User: I have a target and a starting minibinder of 84 residues. The target is a bacterial cupin 2 conserved barrel domain-containing protein, possibly one domain of a longer chain.
Target sequence: MDPIPLSEGHESGNTGDTPIELLWVTLKDDAPLAPDVDHAEQTYPNIPLELLLENDRVIVQRFQIEPGEWEGIHLHPGNQLYIHIQGGIWSERRGGEQLDPSPFSETGSVGWMDPVTLSEGHESGNTGNTTIDLIWVTLK
Starting binder, the first parent sequence: KLVTINFTKPANLDLEKGPSVVKISSEDGDLEAFLQLNPKNELNVTVSEKDAEKVLKIVDEVIDKVKAGDEIILTKKGVKIKRR

Predicted starting complex, target first:
Amino acid sequence: MDPIPLSEGHESGNTGDTPIELLWVTLKDDAPLAPDVDHAEQTYPNIPLELLLENDRVIVQRFQIEPGEWEGIHLHPGNQLYIHIQGGIWSERRGGEQLDPSPFSETGSVGWMDPVTLSEGHESGNTGNTTIDLIWVTLK
Amino acid sequence: KLVTINFTKPANLDLEKGPSVVKISSEDGDLEAFLQLNPKNELNVTVSEKDAEKVLKIVDEVIDKVKAGDEIILTKKGVKIKRR
């Protein structure tokens, strides 16, 4: 399989009448494996996630969480990034004790998640007034 | 692999007051989990698949006795409830 030669002039464009927004996530060659690789897929007791993509490098999942909904106590397998398709206000519980709300997370915002063990009693919930729509990218 | 185990909420268990969890732990520290209500008003816990059978036995033994805020402690002599 041959790469596309530069002499062929490859480009893409927006042929519609709406703006296109996208994010590129480039994986570095030497990224470490997630520390808890046996739990690479993100799961929530109360909220289903849709699997969008899985390959040798990543698992990509998407979910929505409505105002007043909480994930249920879970773990994060670690070495993840999240992408807000639609932002909102998150709050956290630790062992059932609710912490102060997070600041507003903007649509299009991204962040990094270090591993969170199940024993921390962690869950997050939507304490705002908009649907939150979020993608997890879990590194393998 | 994680699994979620669901239990029928006992009539004498009221988790509607404040943060409504029951902590499950072992004396040796190998197990920590949380029993909580889901949106369908069922009790659940999420654990590693390797711990699922152990947690199922613990909860099945004490589910009719626990109250909000309790700790369930697995000891070498059996399961104990620490009331708060």
């Amino acid at each position: 399989m041959d790469p596309i030669p530069l002499s062929e002039g490859h480009e893409s464009g927006n042929t519609g009448d709406t703006p296109i927004e996208l994010l590129w996530v480039t994986l570095k060659d030497d990224a470490p494996l997630a520390p808890d690789v046996d739990h690479a897929e993100q799961t929530y007791p109360n909220i289903p996630l849709e699997l969008l993509l899985e390959n040798d490098r990543v698992i990509v999942q998407r979910f929505q969480i409505e105002p007043g909904e909480w994930e249920g106590i879970h773990l994060h397998p670690g070495n993840q990034l999240y992408i807000h398709i639609q932002g909102g206000i998150w709050s956290e519980r630790r062992g059932g004790e609710q912490l102060d709300p997070s600041p507003f997370s903007e649509t299009g915002s991204v962040g990094w998640m270090d591993p969170v063990t199940l024993s921390e009693g962690h869950e997050s919930g939507n304490t705002g007034n908009t649907t939150i729509d979020l993608i997890w990218v879990t590194l393998k | 692999k994680l699994v979620t185990i669901n239990f029928t909420k006992p009539a004498n268990l009221d988790l509607e007051k404040g943060p409504s969890v029951v902590k499950i732990s072992s004396e040796d520290g190998d197990l920590e989990a949380f029993l909580q209500l889901n949106p369908k008003n069922e009790l659940n816990v999420t654990v590693s698949e390797k711990d699922a059978e152990k947690v199922l036995k613990i909860v099945d033994e004490v589910i009719d006795k626990v109250k909000a805020g309790d700790e369930i402690i697995l000891t070498k002599k059996g399961v104990k409830i620490k009331r708060r």
Where on the target does the binder sit, and what holds it there?

Advisor: The site is mostly loop. It runs through D38, T43, P45 and N46, then G68 to W70, G72 to L75, and G95, G96 and G121. Strand residues R93 and E123 and helix residues L118 and S119 complete it. So greasy patches (I73, L75, L118) lie among polar and charged groups. On the binder, strand residue F34 packs on the target's I73, G95 and G121. Its neighbour on the same strand, Q36, packs on I73, hydrogen-bonds to that residue's backbone and also hydrogen-bonds to E123. L2 packs on H39 and L75, V21 on G95 and G96, P19 on G96, E32 on S119, and P39 on N46. K1 adds a hydrogen bond from its own backbone to H39. All of this, poses and outcomes alike, is computed by a structure prediction model; no experiment has tested it.

User: Start with K1Y/Q36N, one mutation at the binder's first residue and one in the middle of strand 3. Does K1Y/Q36N leave the predicted binding affinity of the binder intact?

Advisor: No, predicted affinity drops. In the parent sequence, Q36 holds both I73 and E123 of the target, while K1 offers only a backbone hydrogen bond to H39. With both mutations in place, the model no longer settles on a reliable pose. N36 keeps the amide but is shorter, so it may reach less well, though the pair can't tell us which mutation does the harm. The parent sequence stands.

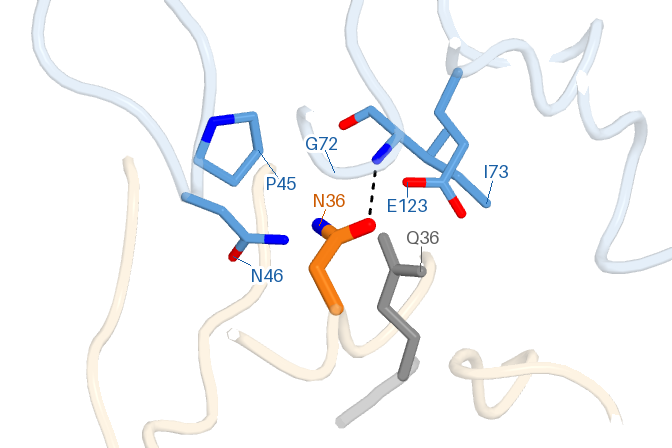
Close-up of Q36N, with the old side chain in gray, the new one in orange and the target's P45, N46, G72, I73 and E123 in blue. These views use one predicted model apiece and draw its polar contacts as dashes; the text follows the consensus of the predictions, so the two can differ.

User: Assume L2E/Q36D were introduced, the first on strand 1 and the second again on strand 3. Is binding to the target predicted to drop?

Advisor: Yes, it's predicted to drop. L2 is a greasy side chain resting on the target's H39 and L75, and Q36 bonds to I73 and E123. Both mutations bring in negative charge, and the predicted placement becomes unreliable. Charge beside L75, or close to the acidic E123, is a plausible reason, but the two effects aren't separated. The parent sequence is unchanged.

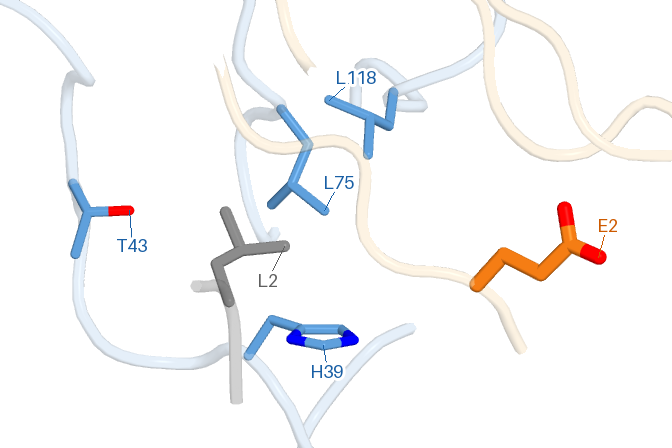
L2E modelled onto the earlier design's pose, beside the target's H39, T43, L75 and L118.

User: What is the expected binding outcome of S48V/D51A/A52D? S48 is on strand 4, and the other two are on helix 1.

Advisor: Probably diminished binding. S48 only grazes the target's H39 and L118, and D51 and A52 have no steady contact with the target at all. Even so, the triple mutant loses its dependable pose. The contacts don't explain why, and no single mutation can be blamed. We keep the parent sequence.

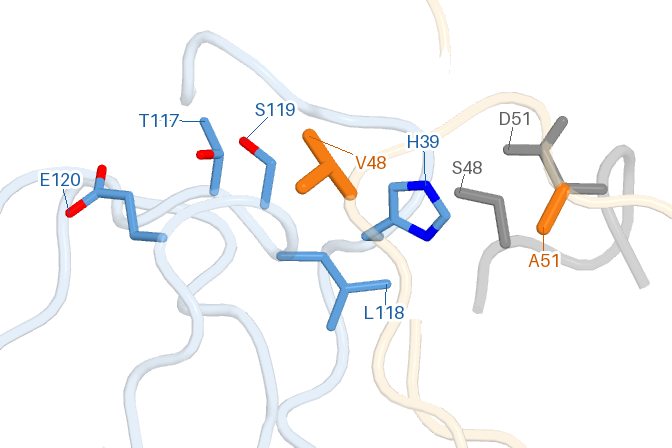
S48V and D51A modelled onto the earlier design's pose, near the target's H39, T117, L118, S119 and E120.

User: Predict the outcome of K1G/T46E/V47K on complex formation with the target. That is the first residue again, plus two neighbours on strand 4.

Advisor: Complex formation is predicted to be disfavoured. T46 lightly touches the target's P45, I73 and L118, and V47 brushes L118. The mutant puts charged side chains at both positions, and the model can't place the complex with confidence. Charge suits a greasy patch like this poorly, which may be part of the reason, but K1G changes at the same time. The parent sequence stays.

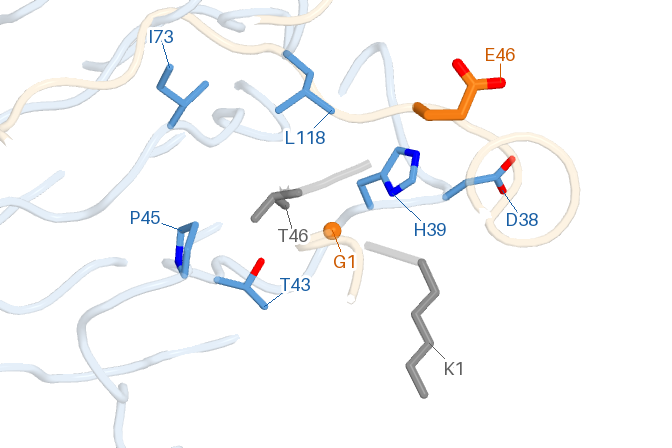
T46E and K1G modelled onto the earlier design's pose, with the target's D38, H39, T43, P45, I73 and L118.

User: Is the L2N/V21I/N44F variant worth synthesizing if my goal is a binder predicted to bind more tightly? It touches strands 1, 2 and 4.

Advisor: Probably not; it is predicted to bind worse. L2 packs on the target's H39 and L75, V21 on G95 and G96, and N44 just reaches P45 and N46. The triple mutant has no trustworthy pose. L2N swaps a greasy contact for a polar one, which could contribute, but V21I and N44F can't be cleared or convicted here. The parent sequence carries on.

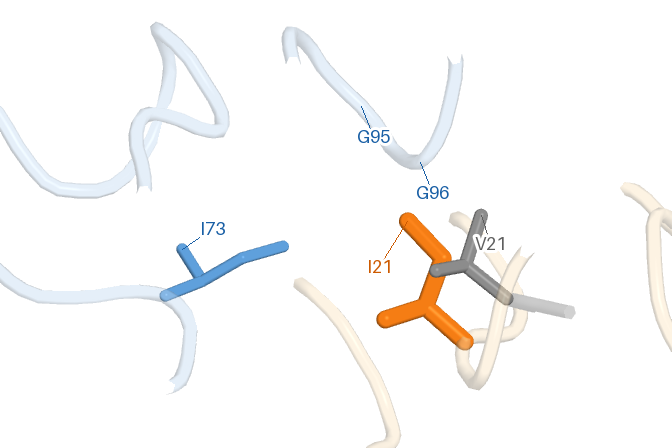
Close-up of V21I against the target's I73, G95 and G96.

User: Does P19K/N38L/N44L leave the predicted binding affinity of the binder intact? P19 is in a loop, N38 on strand 3 and N44 on strand 4.

Advisor: No, predicted affinity drops. P19 packs on the target's G96, while N38 and N44 sit lightly against N46, with N44 also near P45. Once mutated, the complex has no well-defined pose. Replacing two asparagines with leucines removes polar groups facing the polar N46, a possible reason, though P19K is mixed in. The parent sequence remains.

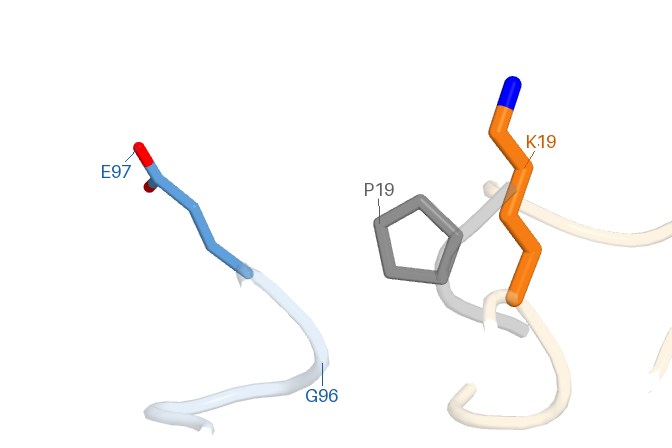
Close-up of P19K, with the target's G96 and E97.

User: Assume V47L were introduced on strand 4, by itself. Is binding to the target predicted to drop?

Advisor: No, it's predicted to rise. V47 touches the target's L118 only lightly, and so does L47. The contact looks the same on paper; the larger greasy side chain may simply suit L118 a little better, but the contacts don't prove it. L47 is carried forward into the new parent sequence.

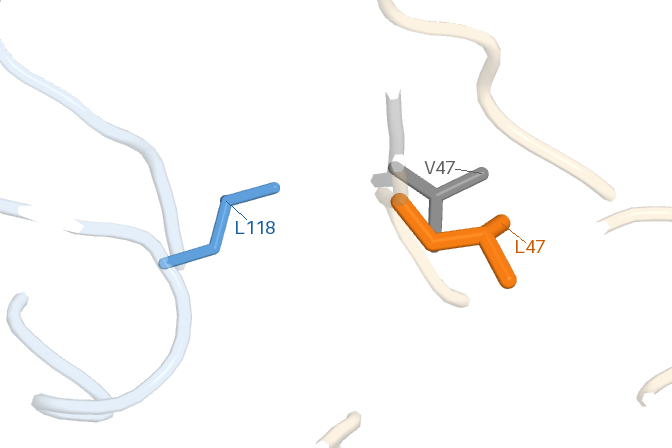
Close-up of V47L beside the target's L118.

User: Right next to it is T46. What is the expected binding outcome of T46I?

Advisor: Probably much diminished binding. In this parent sequence T46 packs on the target's P45. The isoleucine is greasier and should in principle like that surface, yet the mutant's pose falls apart in the prediction. The contacts offer no clear reason for so large a loss. T46 stays.

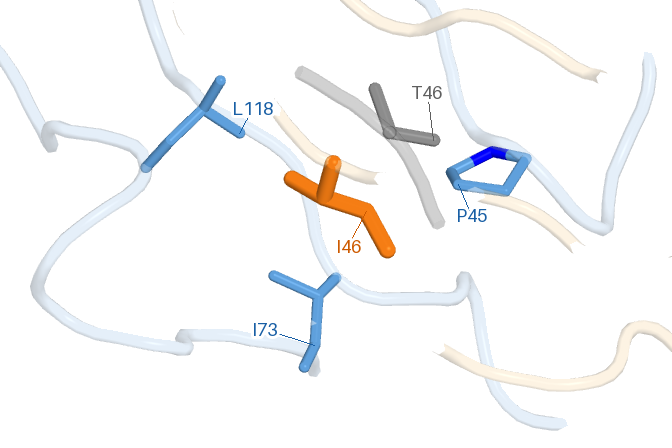
Close-up of T46I with the target's P45, I73 and L118, in a parent sequence carrying S48.

User: Predict the outcome of F34M on complex formation with the target. F34 is on strand 3.

Advisor: Complex formation is predicted to be disfavoured. F34 packs on the target's I73, G95, S119 and G121, a broad set of contacts for one side chain. Methionine is also greasy, but it has no aromatic ring, and the model loses confidence in the pose. The likely lesson is that this spot wants the flat ring, not just any greasy side chain. F34 is kept.

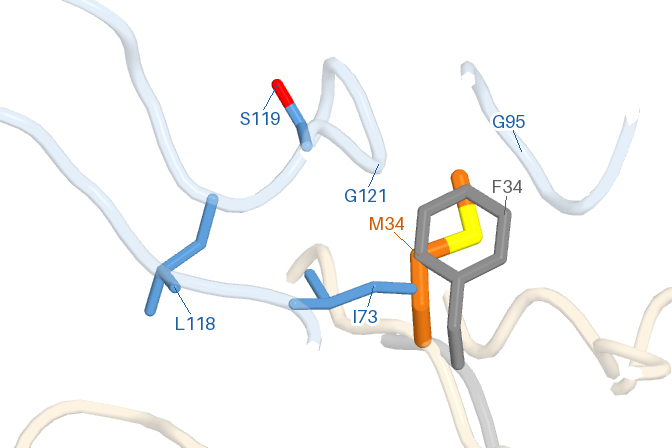
Close-up of F34M with the target's I73, G95, L118, S119 and G121.

User: Is the Q36E variant worth synthesizing if my goal is a binder predicted to bind more tightly? It is nearly the same size as Q36.

Advisor: No, it probably binds far worse. Q36 hydrogen-bonds to the backbone of the target's I73 and to E123, and packs on I73. E36 matches it in length but carries a negative charge, and no reliable pose survives. Because this mutation stands alone, charge is the natural suspect: two acids, E36 and E123, would probably repel. Q36 stays in the parent sequence.

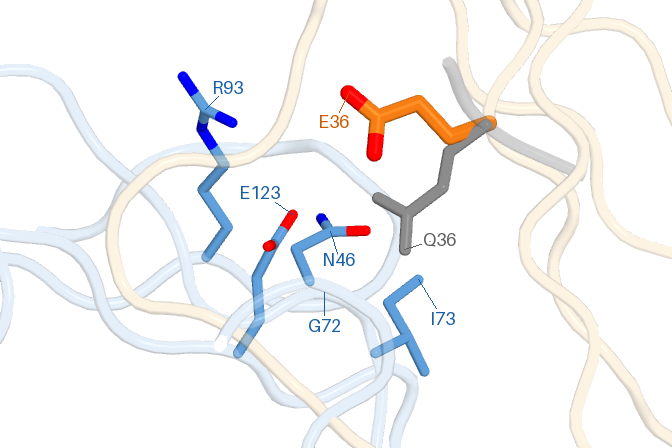
Q36E modelled onto the earlier design's pose, with the target's N46, G72, I73, R93 and E123.

User: Does E32L leave the predicted binding affinity of the binder intact? It is on the same strand as F34 and Q36.

Advisor: No, predicted affinity drops. E32 packs on the target's S119, a small polar residue. L32 gives up the charge and polarity, and the predicted pose is no longer secure. A greasy side chain is probably a poorer partner for serine. The parent sequence keeps E32.

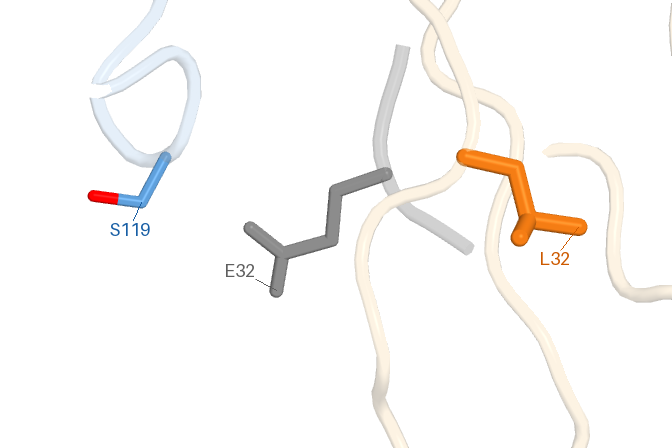
Close-up of E32L beside the target's S119.

User: Assume S48F were introduced on strand 4. Is binding to the target predicted to drop?

Advisor: No, it's predicted to rise. S48 only skims the target's L118, whereas F48 packs on H39, L75 and L118. A large aromatic side chain probably covers this greasy patch far better than a small polar one. Elsewhere, L2 now also packs on H74 and L118, and T4 on P45, while F34 gives up its contact with G95. F48 joins L47 in the new parent sequence.

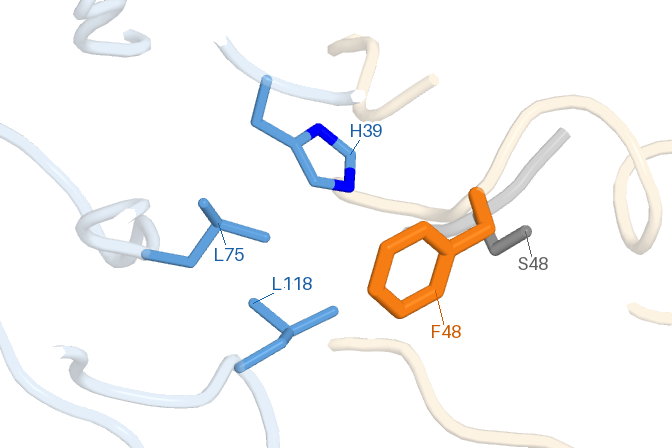
Close-up of S48F with the target's H39, L75 and L118.

User: Now T46I again, but alongside F48 and with a loop mutation added. What is the expected binding outcome of P39E/T46I?

Advisor: Probably improved binding. P39 packs on the target's N46; E39 instead packs on W70 and forms a salt bridge with R93, a sensible match of opposite charges. T46 barely meets P45, I73 and L118, while I46 packs properly on P45 and I73. F48 lets go of H39. T46I alone was predicted to be harmful before F48 was present, so its effect seems to depend on its surroundings, but whether F48 or E39 makes the difference isn't separated. Both mutations are carried forward.

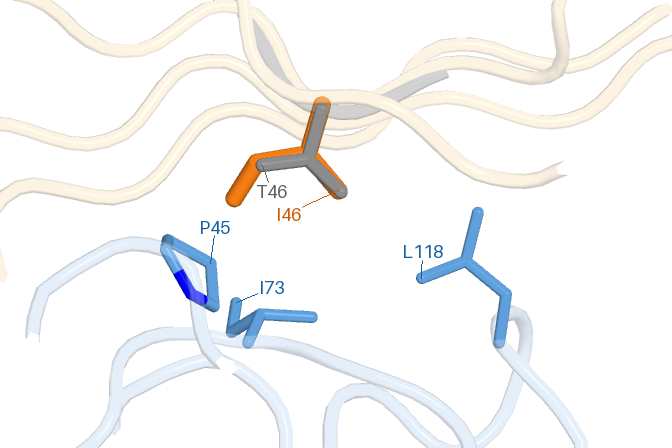
Close-up of T46I with the target's P45, I73 and L118, in a parent sequence carrying F48.

User: Predict the outcome of P19S on complex formation with the target. This is the loop residue near G96.

Advisor: It is predicted to leave complex formation about unaffected. P19 packs on the target's G96, and S19 only grazes it. The lost packing seems to matter little, so this contact is probably not a main support. With no gain predicted, the parent sequence keeps P19.

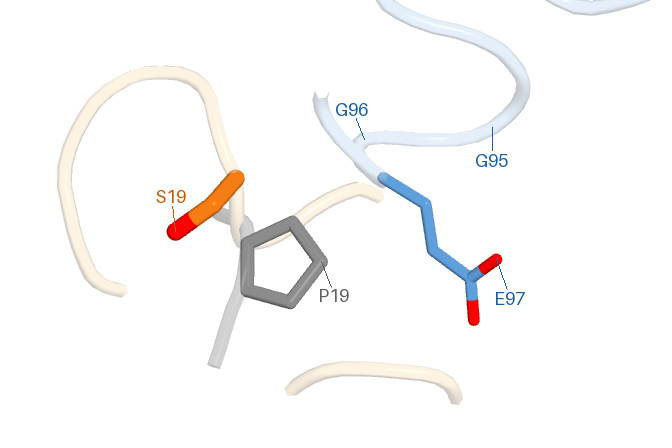
Close-up of P19S with the target's G95, G96 and E97.

User: Is the D14S/P19S/N41G variant worth synthesizing if my goal is a binder predicted to bind more tightly? D14 is in a loop and N41 on strand 4.

Advisor: Yes, likely worth it; it is predicted to bind better than the parent sequence. S19 brushes the target's R93 and G96, where P19 packed on G96. Neither D14 nor N41 has a steady target contact, before or after. What appears is at N38, which now packs on N46 and hydrogen-bonds to it. P19S alone made about no difference in this same parent sequence, so the gain probably needs D14S, N41G or the combination; the contacts don't say how. All three are carried forward.

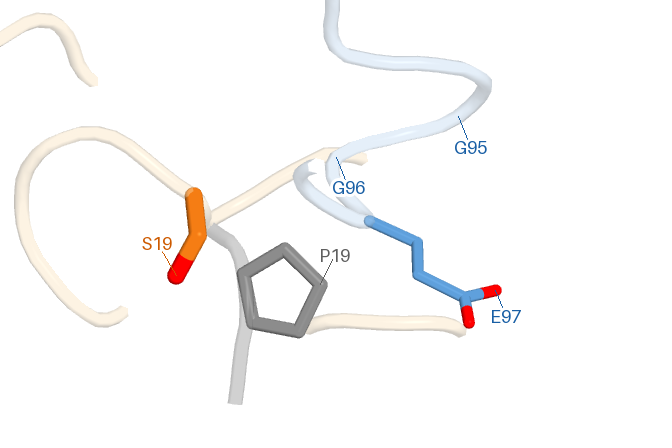
Close-up of P19S in the D14S/P19S/N41G mutant, with the target's G95, G96 and E97.

User: Does I46M leave the predicted binding affinity of the binder intact? Both side chains are greasy.

Advisor: No, predicted affinity drops. M46 packs on the target's P45 and I73, just as I46 does, so the listed contacts don't explain the loss. Methionine is more flexible, and holding it in place may cost more, but that is only an inference. I46 stays in the parent sequence.

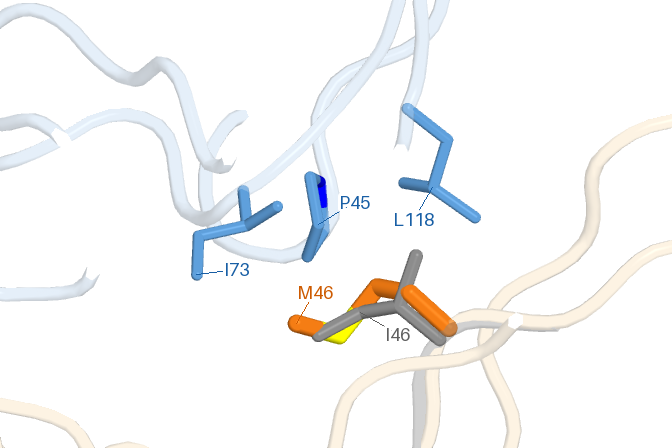
Close-up of I46M with the target's P45, I73 and L118.

User: Assume F34I/Q36K/E39W were introduced, two on strand 3 and one in the loop after it. Is binding to the target predicted to drop?

Advisor: Yes, predicted to drop, and by a lot. The parent sequence has F34 packed on the target's I73, L118, S119 and G121, Q36 bonded to I73 and E123, and E39 paired with R93 while packing on W70. The mutant removes the ring, the amide and the acid together, and no firm pose remains. Losing the salt bridge's charge is one likely cost, but the three can't be ranked. The parent sequence is unchanged.

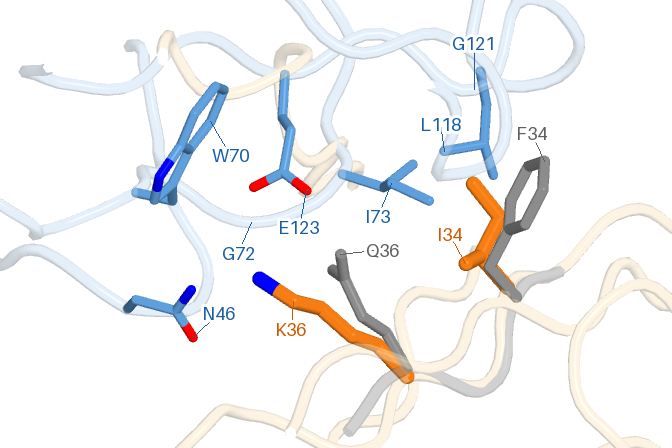
F34I and Q36K modelled onto the earlier design's pose, with the target's N46, W70, G72, I73, L118, G121 and E123.

User: What is the expected binding outcome of N38V, on strand 3?

Advisor: Probably much diminished binding. N38 packs on the target's N46 and hydrogen-bonds to it. Valine's side chain can't form that hydrogen bond, and the model finds no convincing pose. As a lone mutation, this suggests the polar group at 38 matters. N38 stays.

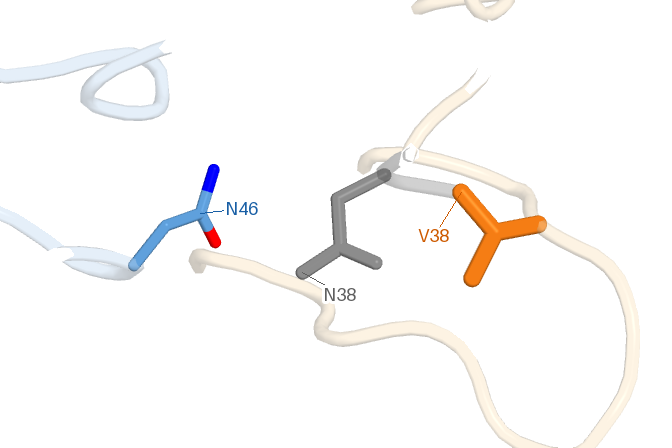
N38V modelled onto the earlier design's pose, beside the target's N46.

User: Which sequence is the best overall, then?

Advisor: It is the D14S/P19S/N41G mutant, which also carries P39E, T46I, V47L and S48F. It is predicted to bind far better than the starting binder, with a confident interface, though real binding remains unknown.
Final binder sequence: KLVTINFTKPANLSLEKGSSVVKISSEDGDLEAFLQLNEKGELNVILFEKDAEKVLKIVDEVIDKVKAGDEIILTKKGVKIKRR

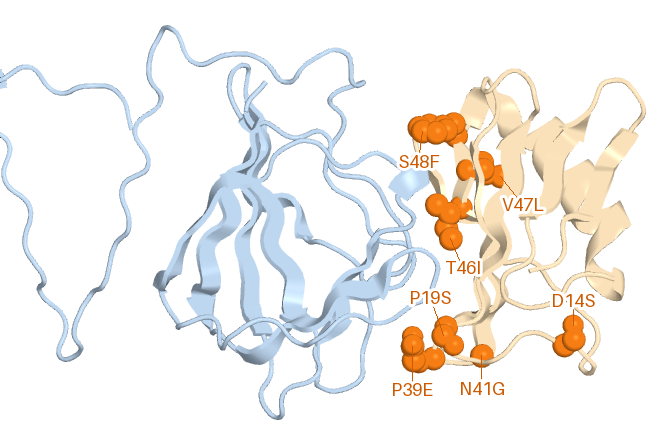
The whole final complex, target in pale blue and binder in pale orange, with the side chains that differ from the starting binder as orange spheres.

User: What does this target want from a binder?

Advisor: The predictions favor a greasy core with exact polar contacts around it. At 34, keep phenylalanine against the target's I73, L118, S119 and G121; methionine alone is predicted to be worse, and isoleucine fails in company. At 36, keep glutamine for I73 and E123: asparagine, aspartate, glutamate and lysine all fare worse, though only glutamate was tried alone. At 38, keep asparagine for N46, and avoid valine. N44 also hydrogen-bonds to N46 in the final design, and greasy replacements there appear only in losing combinations.

On strand 4, phenylalanine at 48 suits L75 and L118, and leucine at 47 is favored over valine. Isoleucine at 46 suits P45 and I73 in the final setting, but it was predicted to be harmful in an earlier one, so judge it with its neighbours. Leucine at 2 covers H74, L75 and L118; polar or charged replacements lose, always alongside other mutations. At 39, an acid can pair with R93 and pack on W70, though its gain came together with T46I. Position 19 looks tolerant of serine. Above all, avoid placing negative charge near E123, and don't assume that one greasy side chain can stand in for another.